A nanobody against a DUF7455 domain, mutation by mutation

How can one binder cover a surface that is charged in one place and oily in the next? That was the problem posed by our target, a DUF7455 domain-containing protein from Actinomycetota. At the site, a loop rich in aspartate and arginine lay beside leucines and aromatic rings on strands and a helix. Burying nonpolar groups is generally favorable, whereas a buried charge needs a partner to replace the water it loses.

The target had this sequence: MSSQITMEQTPLNSLDRCDRCGAQAYVRAILVSGGQLLFCSHHAKSYAEGLKPVAAVIQDETQKLANQAAN

The binder, a nanobody, started as this: QVQLAESGGGLVQAGGSLRLSCAASGRTSGITIMGWFRQAPGKERDFVAGIRRYGGRTYYADSVKGRFTITRDNYKNTLYLQMDSLKPEDTAVYYCKGFKVDLDTFREDDVWGQGTLVTVSS

Computed backbone of the complex, before any changes:
């Protein structure tokens, strides 16, 4: 399958948006194909089971939300 | 069921500029990122630049950073590549690409345009 468009696994910030809904993304999934998907915390949970067989790397930064809530 | 149509290629002197366009039509939902690739004679198709559907984050190959700018017009469903400070090594057929993922099955479909030729003379 074809090459991916992005080459970087950098920290997520407010410019990174969920591919499902456009909200701020906190999870990056690198697919075994090399493609990349970004998810907000809600859709990351919703898609977690479906992602397992196709994701090579899950970069999960949702702890940022838990840290804010704890403060 | 998605068509991508590139335009704007041509002959230009080194140091010059061109602006490529890629009009997307049909069922464009599900395209998460769009970009440009190029293929020089006798070489593999190489990544040039990409832009995400949401948030406008951009990506560039090292060889074009600072010279090329990718943008997207969501009203027109059109992707642009502004190419400045062109060099003979930029000579290639430039292809528009969409990366489409079905979020129910995670099936990936790549959509390619037919290409537009850019020739940079020294």
């Amino acid at each position: 399958m074809s090459s991916q468009i992005t080459m970087e696994q950098t920290p997520l910030n407010s410019l990174d948006r969920c591919d499902r809904c456009g909200a701020q993304a906190y999870v990056r999934a690198i697919l075994v194909s090399g493609g990349q998907l970004l998810f907000c915390s809600h859709h990351a949970k919703s898609y977690a089971e479906g992602l397992k067989p196709v994701a090579a790397v899950i970069q999960d930064e949702t702890q940022k939300l838990a840290n804010q809530a704890a403060n | 069921q998605v068509q991508l149509a590139e335009s704007g290629g041509g002959l230009v002197q080194a140091g010059g500029s061109l602006r490529l366009s890629c009009a997307a039509s049909g069922r464009t939902s599900g395209i998460t990122i769009m970009g440009w690739f190029r293929q020089a004679p006798g070489k593999e198709r190489d990544f040039v630049a990409g832009i995400r559907r949401y948030g406008g984050r951009t990506y560039y190959a090292d060889s074009v950073k600072g010279r090329f700018t990718i943008t997207r017009d969501n009203y027109k469903n059109t992707l642009y590549l502004q190419m400045d400070s062109l060099k003979p090594e930029d000579t290639a057929v430039y292809y528009c690409k969409g990366f489409k993922v079905d979020l129910d099955t995670f099936r990936e479909d790549d959509v390619w345009g037919q290409g537009t030729l850019v020739t940079v003379s020294s």

Every structure and outcome here came from a prediction model's picture of the interface, and none from an experiment. Residues are numbered sequentially along each chain, without an antibody scheme. Each mutant was built on and compared with the best design so far, the parent sequence.

We began with G55E and K97R together. In the binder's CDR2, Gly55 grazed the target's Leu15 and Arg17, while Lys97 in CDR3 hydrogen-bonded to the backbone of target Ser3. The pair was predicted to destabilize the complex severely, and the parent stayed. No reliable pose emerged. Glycine can adopt backbone shapes that glutamate cannot, and arginine is bulkier than lysine, so either mutation could have been responsible.

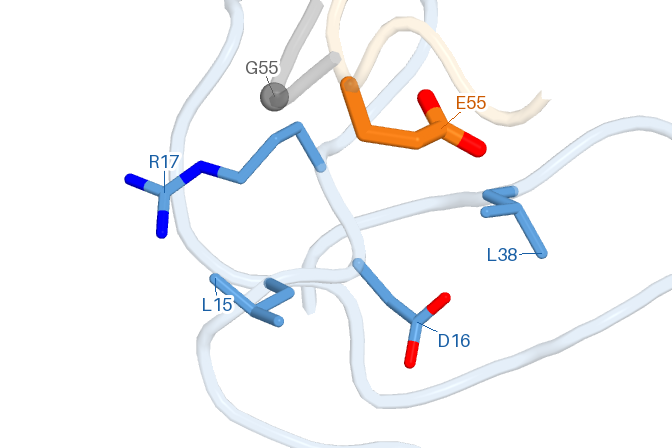
G55E with target Leu15, Asp16, Arg17 and Leu38, with the old side chain gray, the new one orange and target residues blue. The close-ups each come from a single predicted structure, whose polar contacts are dashed; the description keeps to bonds found in a majority of the models.

T32R changed a CDR1 threonine that rested against the target's Asp19. The mutant came out ahead in the prediction and became the parent sequence. Arg32 kept that packing and added a hydrogen bond to the Asp19 backbone, while framework Phe37 gained contact with target Gln4. The extra bond plausibly helped, as may a positive charge near an acidic loop, although no salt bridge from Arg32 was seen.

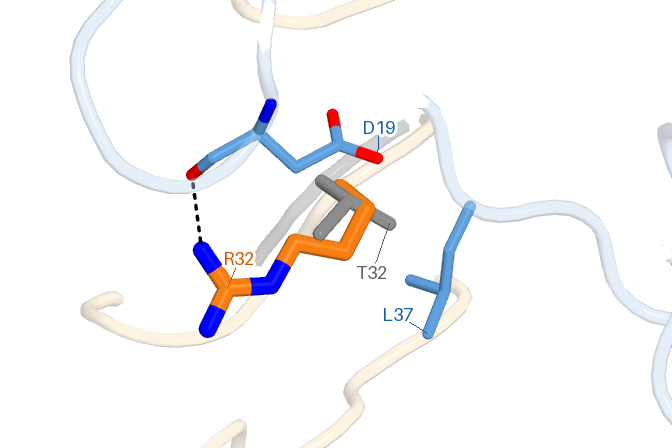
T32R beside target Asp19 and Leu37.

In CDR3, L103Q replaced a leucine nestled among the target's Arg20, Leu37, Phe39 and Tyr47. It was expected to hurt badly. The binder could no longer be placed with confidence. Glutamine is close to leucine in size, so the likely trouble was its polar amide, which would find few hydrogen-bond partners in this largely nonpolar patch.

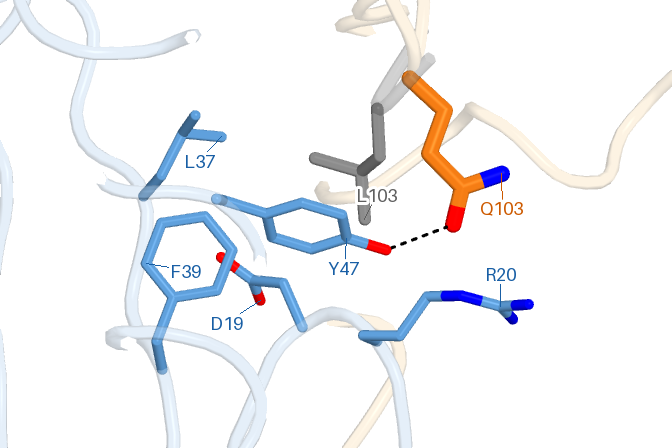
L103Q among target Asp19, Arg20, Leu37, Phe39 and Tyr47.

V101I added one carbon to a CDR3 valine that lay against Leu37 on a target strand. The mutation was predicted to be deleterious and was set aside. Ile101 still touched only Leu37. Elsewhere, binder Arg57 traded packing on target Leu15 for Asp16, and binder Glu108 lost its contact with target Leu31. Perhaps the extra bulk nudged the loops without finding new surface to cover.

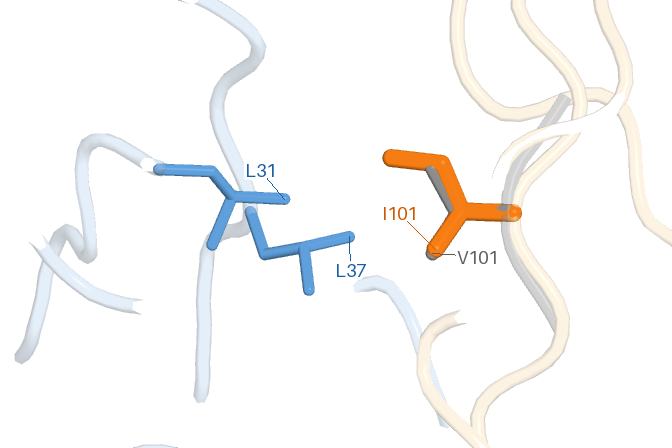
V101I with target Leu31 and Leu37.

The next mutant combined F99H with V101I. In the parent's CDR3, Phe99 leaned on the target's Gly35, and Val101 on its Leu37. This pair was predicted to stabilize the complex greatly, and both mutations joined T32R in the parent sequence. The pose shifted: His99 only brushed Gly35, while Ile101 now reached Leu31, Gly35 and Leu37. Binder Arg32 gained packing on target Leu37, and binder Arg57 on target Asp16, as the binder's Ile33 and Phe37 let go of Ser3, Gln4 and Ile5 near the target's N terminus.

Since this mutant differed from the previous one only by F99H, histidine made the difference when isoleucine was present. The smaller ring may have let CDR3 settle differently against the strands. Whether F99H would have helped alone was not tested.

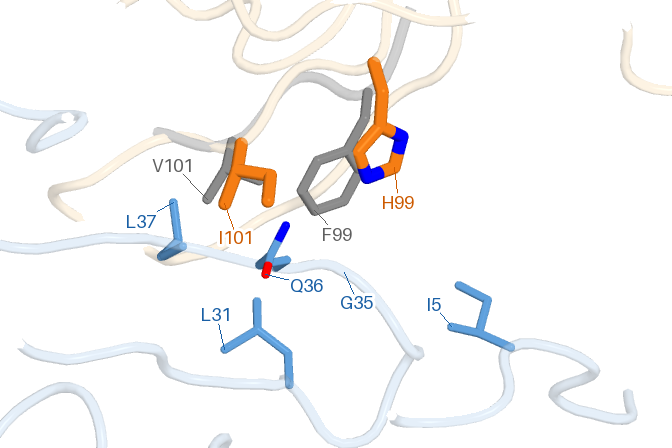
F99H and V101I with target Ile5, Leu31, Gly35, Gln36 and Leu37.

Y54N and Y59F altered two CDR2 tyrosines. Tyr54 lay across the target's Arg17 and Asp19, and Tyr59 scarcely reached its Gln36. The combination was predicted to be neutral, so the parent was retained. Asn54 hydrogen-bonded to the backbone of target Cys18 and Phe59 met target Met7, while binder Arg57 lost its packing on Asp16. Gains and losses may simply have cancelled.

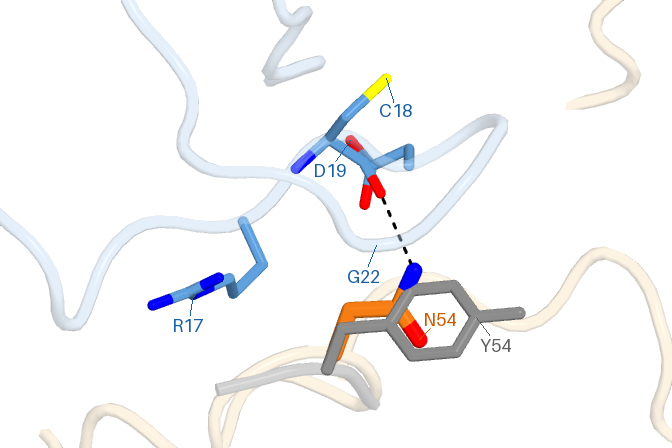
Y54N beside target Arg17, Cys18, Asp19 and Gly22.

E108T shortened a CDR3 glutamate that contacted the target's Leu31 and hydrogen-bonded to its Ser33. In the prediction, this mutant came out behind. Thr108 made only a glancing contact with Ser33. Threonine can form hydrogen bonds too, but it apparently lacked the reach to do so here.

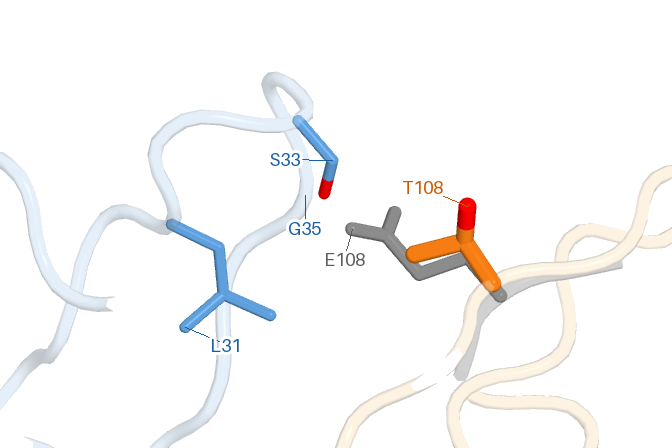
E108T with target Leu31, Ser33 and Gly35.

R52L removed a CDR2 arginine that formed a salt bridge with the target's Asp19 and lay against its Leu38. The change was predicted to be strongly deleterious. It left no trustworthy pose to inspect. Leucine might supply nonpolar contact but cannot pair with a carboxylate, which suggested that the salt bridge was an anchor.

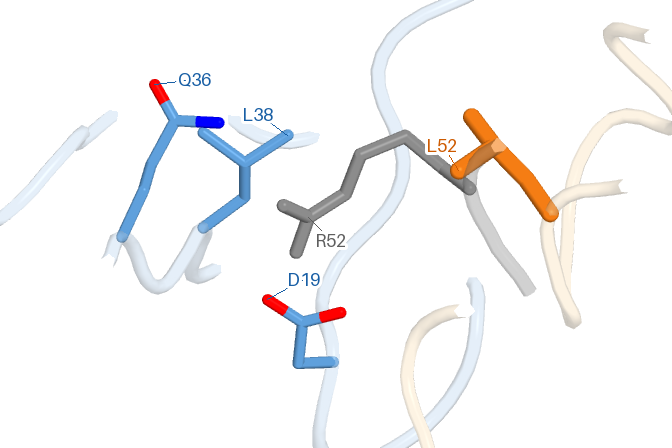
R52L with target Asp19, Gln36 and Leu38.

R57Y exchanged another CDR2 arginine, one that hydrogen-bonded to the target's Asn13, ran along Leu15 and Asp16, and formed a salt bridge with Asp16. The mutant fell far behind in the prediction. Tyr57 merely skimmed target Asp16 and Arg28, and binder Glu108 came away from Leu31. A rigid, neutral ring probably could not stand in for a flexible chain with a charged tip.

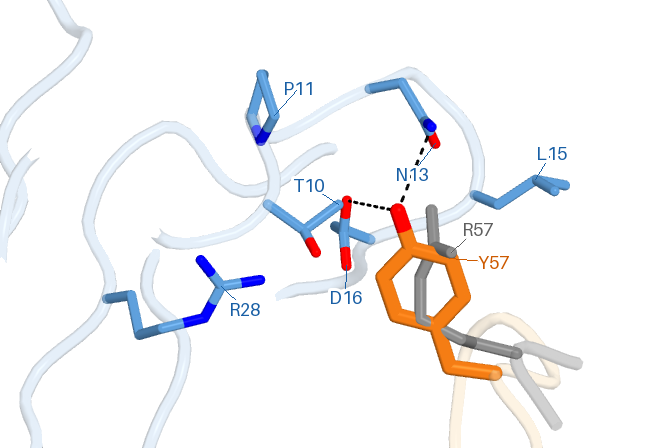
R57Y near target Asn13, Leu15, Asp16 and Arg28.

Y59W enlarged the CDR2 tyrosine that sat at the edge of the target's Gln36. This mutation was expected to hurt. Trp59 made only faint contact with target Glu8. The binder's Phe47 gained packing on target Ile5, and its Gly56 a backbone hydrogen bond with target Leu15, but its Tyr54 left Arg17 and Asp19, and its Arg57 left Leu15. The larger ring seemed to have rearranged CDR2 at a net cost.

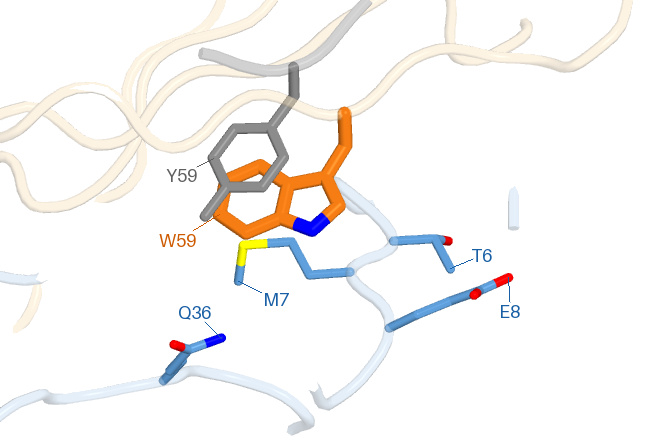
Y59W with target Thr6, Met7, Glu8 and Gln36.

R57S and E108D shortened two binder side chains at once: the arginine engaging target Asn13, Leu15 and Asp16, and the glutamate engaging Leu31 and Ser33. Together they were predicted to destabilize the complex. Ser57 hydrogen-bonded to Asp16 and Asp108 to Ser33, but the salt bridge and both residues' packing were gone. Those hydrogen bonds may explain why the loss was milder than with R57Y, though the cost could not be divided between the mutations.

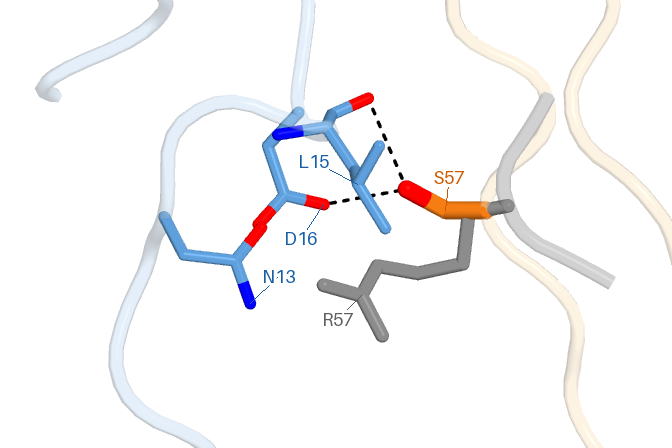
R57S beside target Asn13, Leu15 and Asp16.

E108M put an uncharged chain of similar length in place of the glutamate spanning the target's Leu31 and Ser33. The prediction put it far behind the parent. Met108 rested on Ser33 and Gly35 with no hydrogen bond, and binder Arg57 lost its packing on Asp16. Length alone thus seemed insufficient; taken with the threonine result, this pointed to a need for both reach and a good hydrogen-bond acceptor.

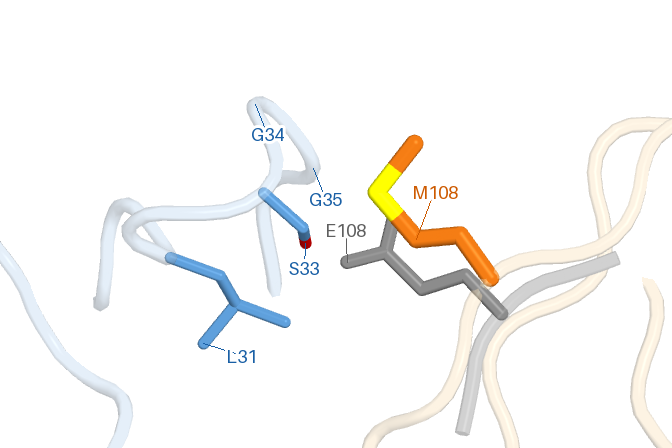
E108M with target Leu31, Ser33, Gly34 and Gly35.

R57F came paired with I101H. Binder Arg57 held the target loop around Asp16, while Ile101 covered target Leu31, Gly35 and Leu37. A large destabilization was predicted, and no dependable arrangement of the two proteins was found. Losing the charge and putting a polar ring against leucines were both plausible causes, and this mutant could not separate them.

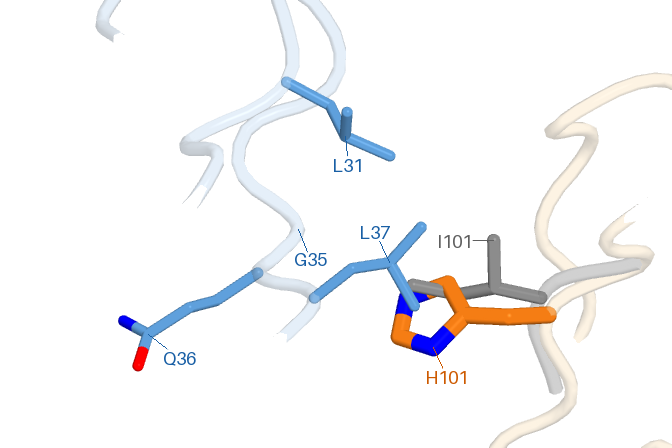
I101H with target Leu31, Gly35, Gln36 and Leu37.

Y54F took just the hydroxyl from the CDR2 tyrosine lying on the target's Arg17 and Asp19. It came out level in the prediction, and the parent kept its tyrosine. Phe54 made the same contacts, so the hydroxyl appeared dispensable. Given the earlier mutant carrying Asn54, even the ring might be replaceable.

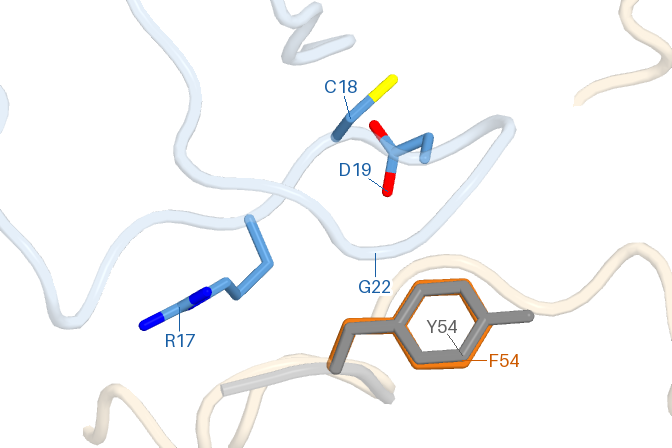
Y54F beside target Arg17, Cys18, Asp19 and Gly22.

G56S and F106E changed two binder loops. Gly56 in CDR2 lightly touched the target's Leu15, and Phe106 in CDR3 sat among its Leu37, Val54 and the helix residues Tyr47, Gly50 and Leu51. The pair was expected to hurt greatly. No convincing pose resulted. Burying a carboxylate in that hydrophobic patch would probably be costly, although losing the glycine could also have contributed.

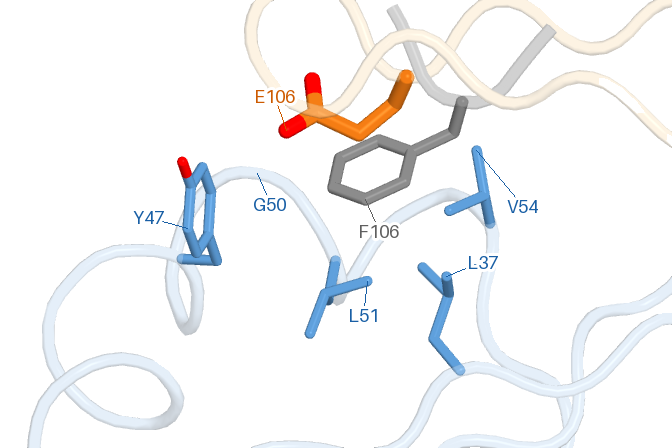
F106E among target Leu37, Tyr47, Gly50, Leu51 and Val54.

L103R returned to the binder leucine surrounded by target Arg20, Leu37, Phe39 and Tyr47. It was predicted to be highly deleterious, with no well-defined complex to examine. Arginine would bring extra length and a positive charge next to Arg20. Like glutamine, it probably suited the nonpolar neighbors poorly.

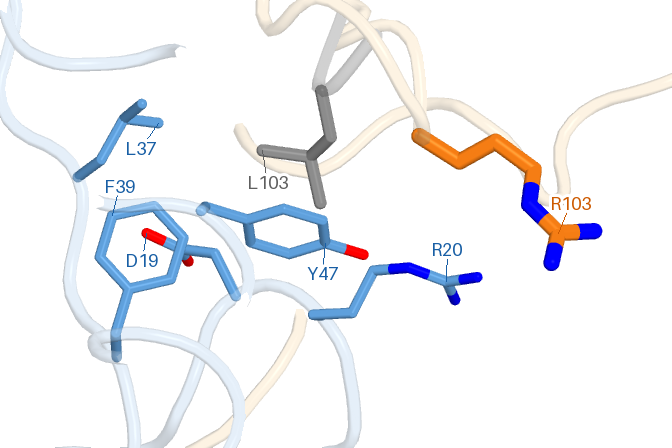
L103R among target Asp19, Arg20, Leu37, Phe39 and Tyr47.

R57Y and L103E together replaced the arginine paired with target Asp16 and the leucine set against target Phe39, Tyr47 and their neighbors. This mutant came out far behind in the prediction, and its pose was too uncertain to read. R57Y had already been costly alone, so the result said little about glutamate, except that any attraction to target Arg20 did not rescue the design.

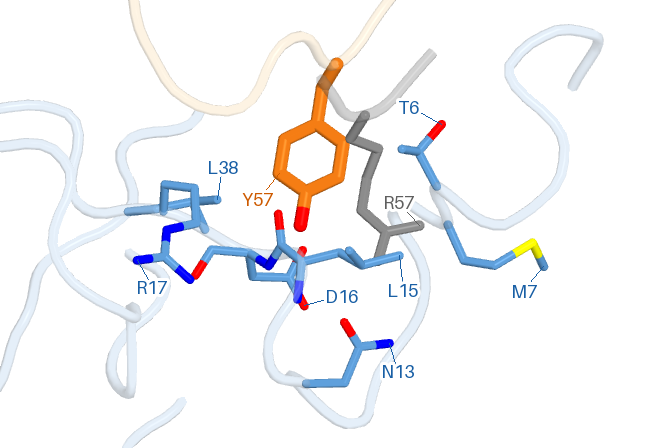
R57Y with target Asn13, Leu15, Asp16, Arg17 and Leu38.

The best design overall carried T32R, F99H and V101I. It had a confidently modelled interface and came out far ahead of the starting nanobody in the prediction.

Its sequence was this: QVQLAESGGGLVQAGGSLRLSCAASGRTSGIRIMGWFRQAPGKERDFVAGIRRYGGRTYYADSVKGRFTITRDNYKNTLYLQMDSLKPEDTAVYYCKGHKIDLDTFREDDVWGQGTLVTVSS

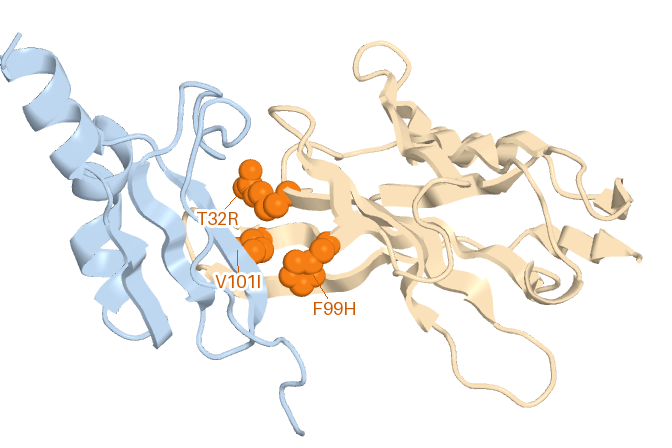
The final complex, with the target pale blue, the binder pale orange and side chains that differ from the start as orange spheres.

So what did this target want? Along its charged loop, the predictions favored binder arginines: Arg52 paired with Asp19, Arg57 paired with Asp16, and Arg32 bonded to the Asp19 backbone. Over the strands and helix, they favored nonpolar CDR3 side chains, with Ile101, Leu103 and Phe106 converging on target Leu37. Isoleucine at 101 came out ahead only alongside His99, and the case for Phe106 rested on its contacts and a double mutant. At binder position 108 they preferred glutamate, long enough to lie against target Leu31 while bonding to Ser33, whereas position 54 was forgiving.

The predictions argued against replacing the CDR2 arginines with neutral residues, enlarging Tyr59 to tryptophan, swapping Glu108 for a short or nonpolar side chain, and putting polar or charged groups into the hydrophobic patch, most clearly at position 103.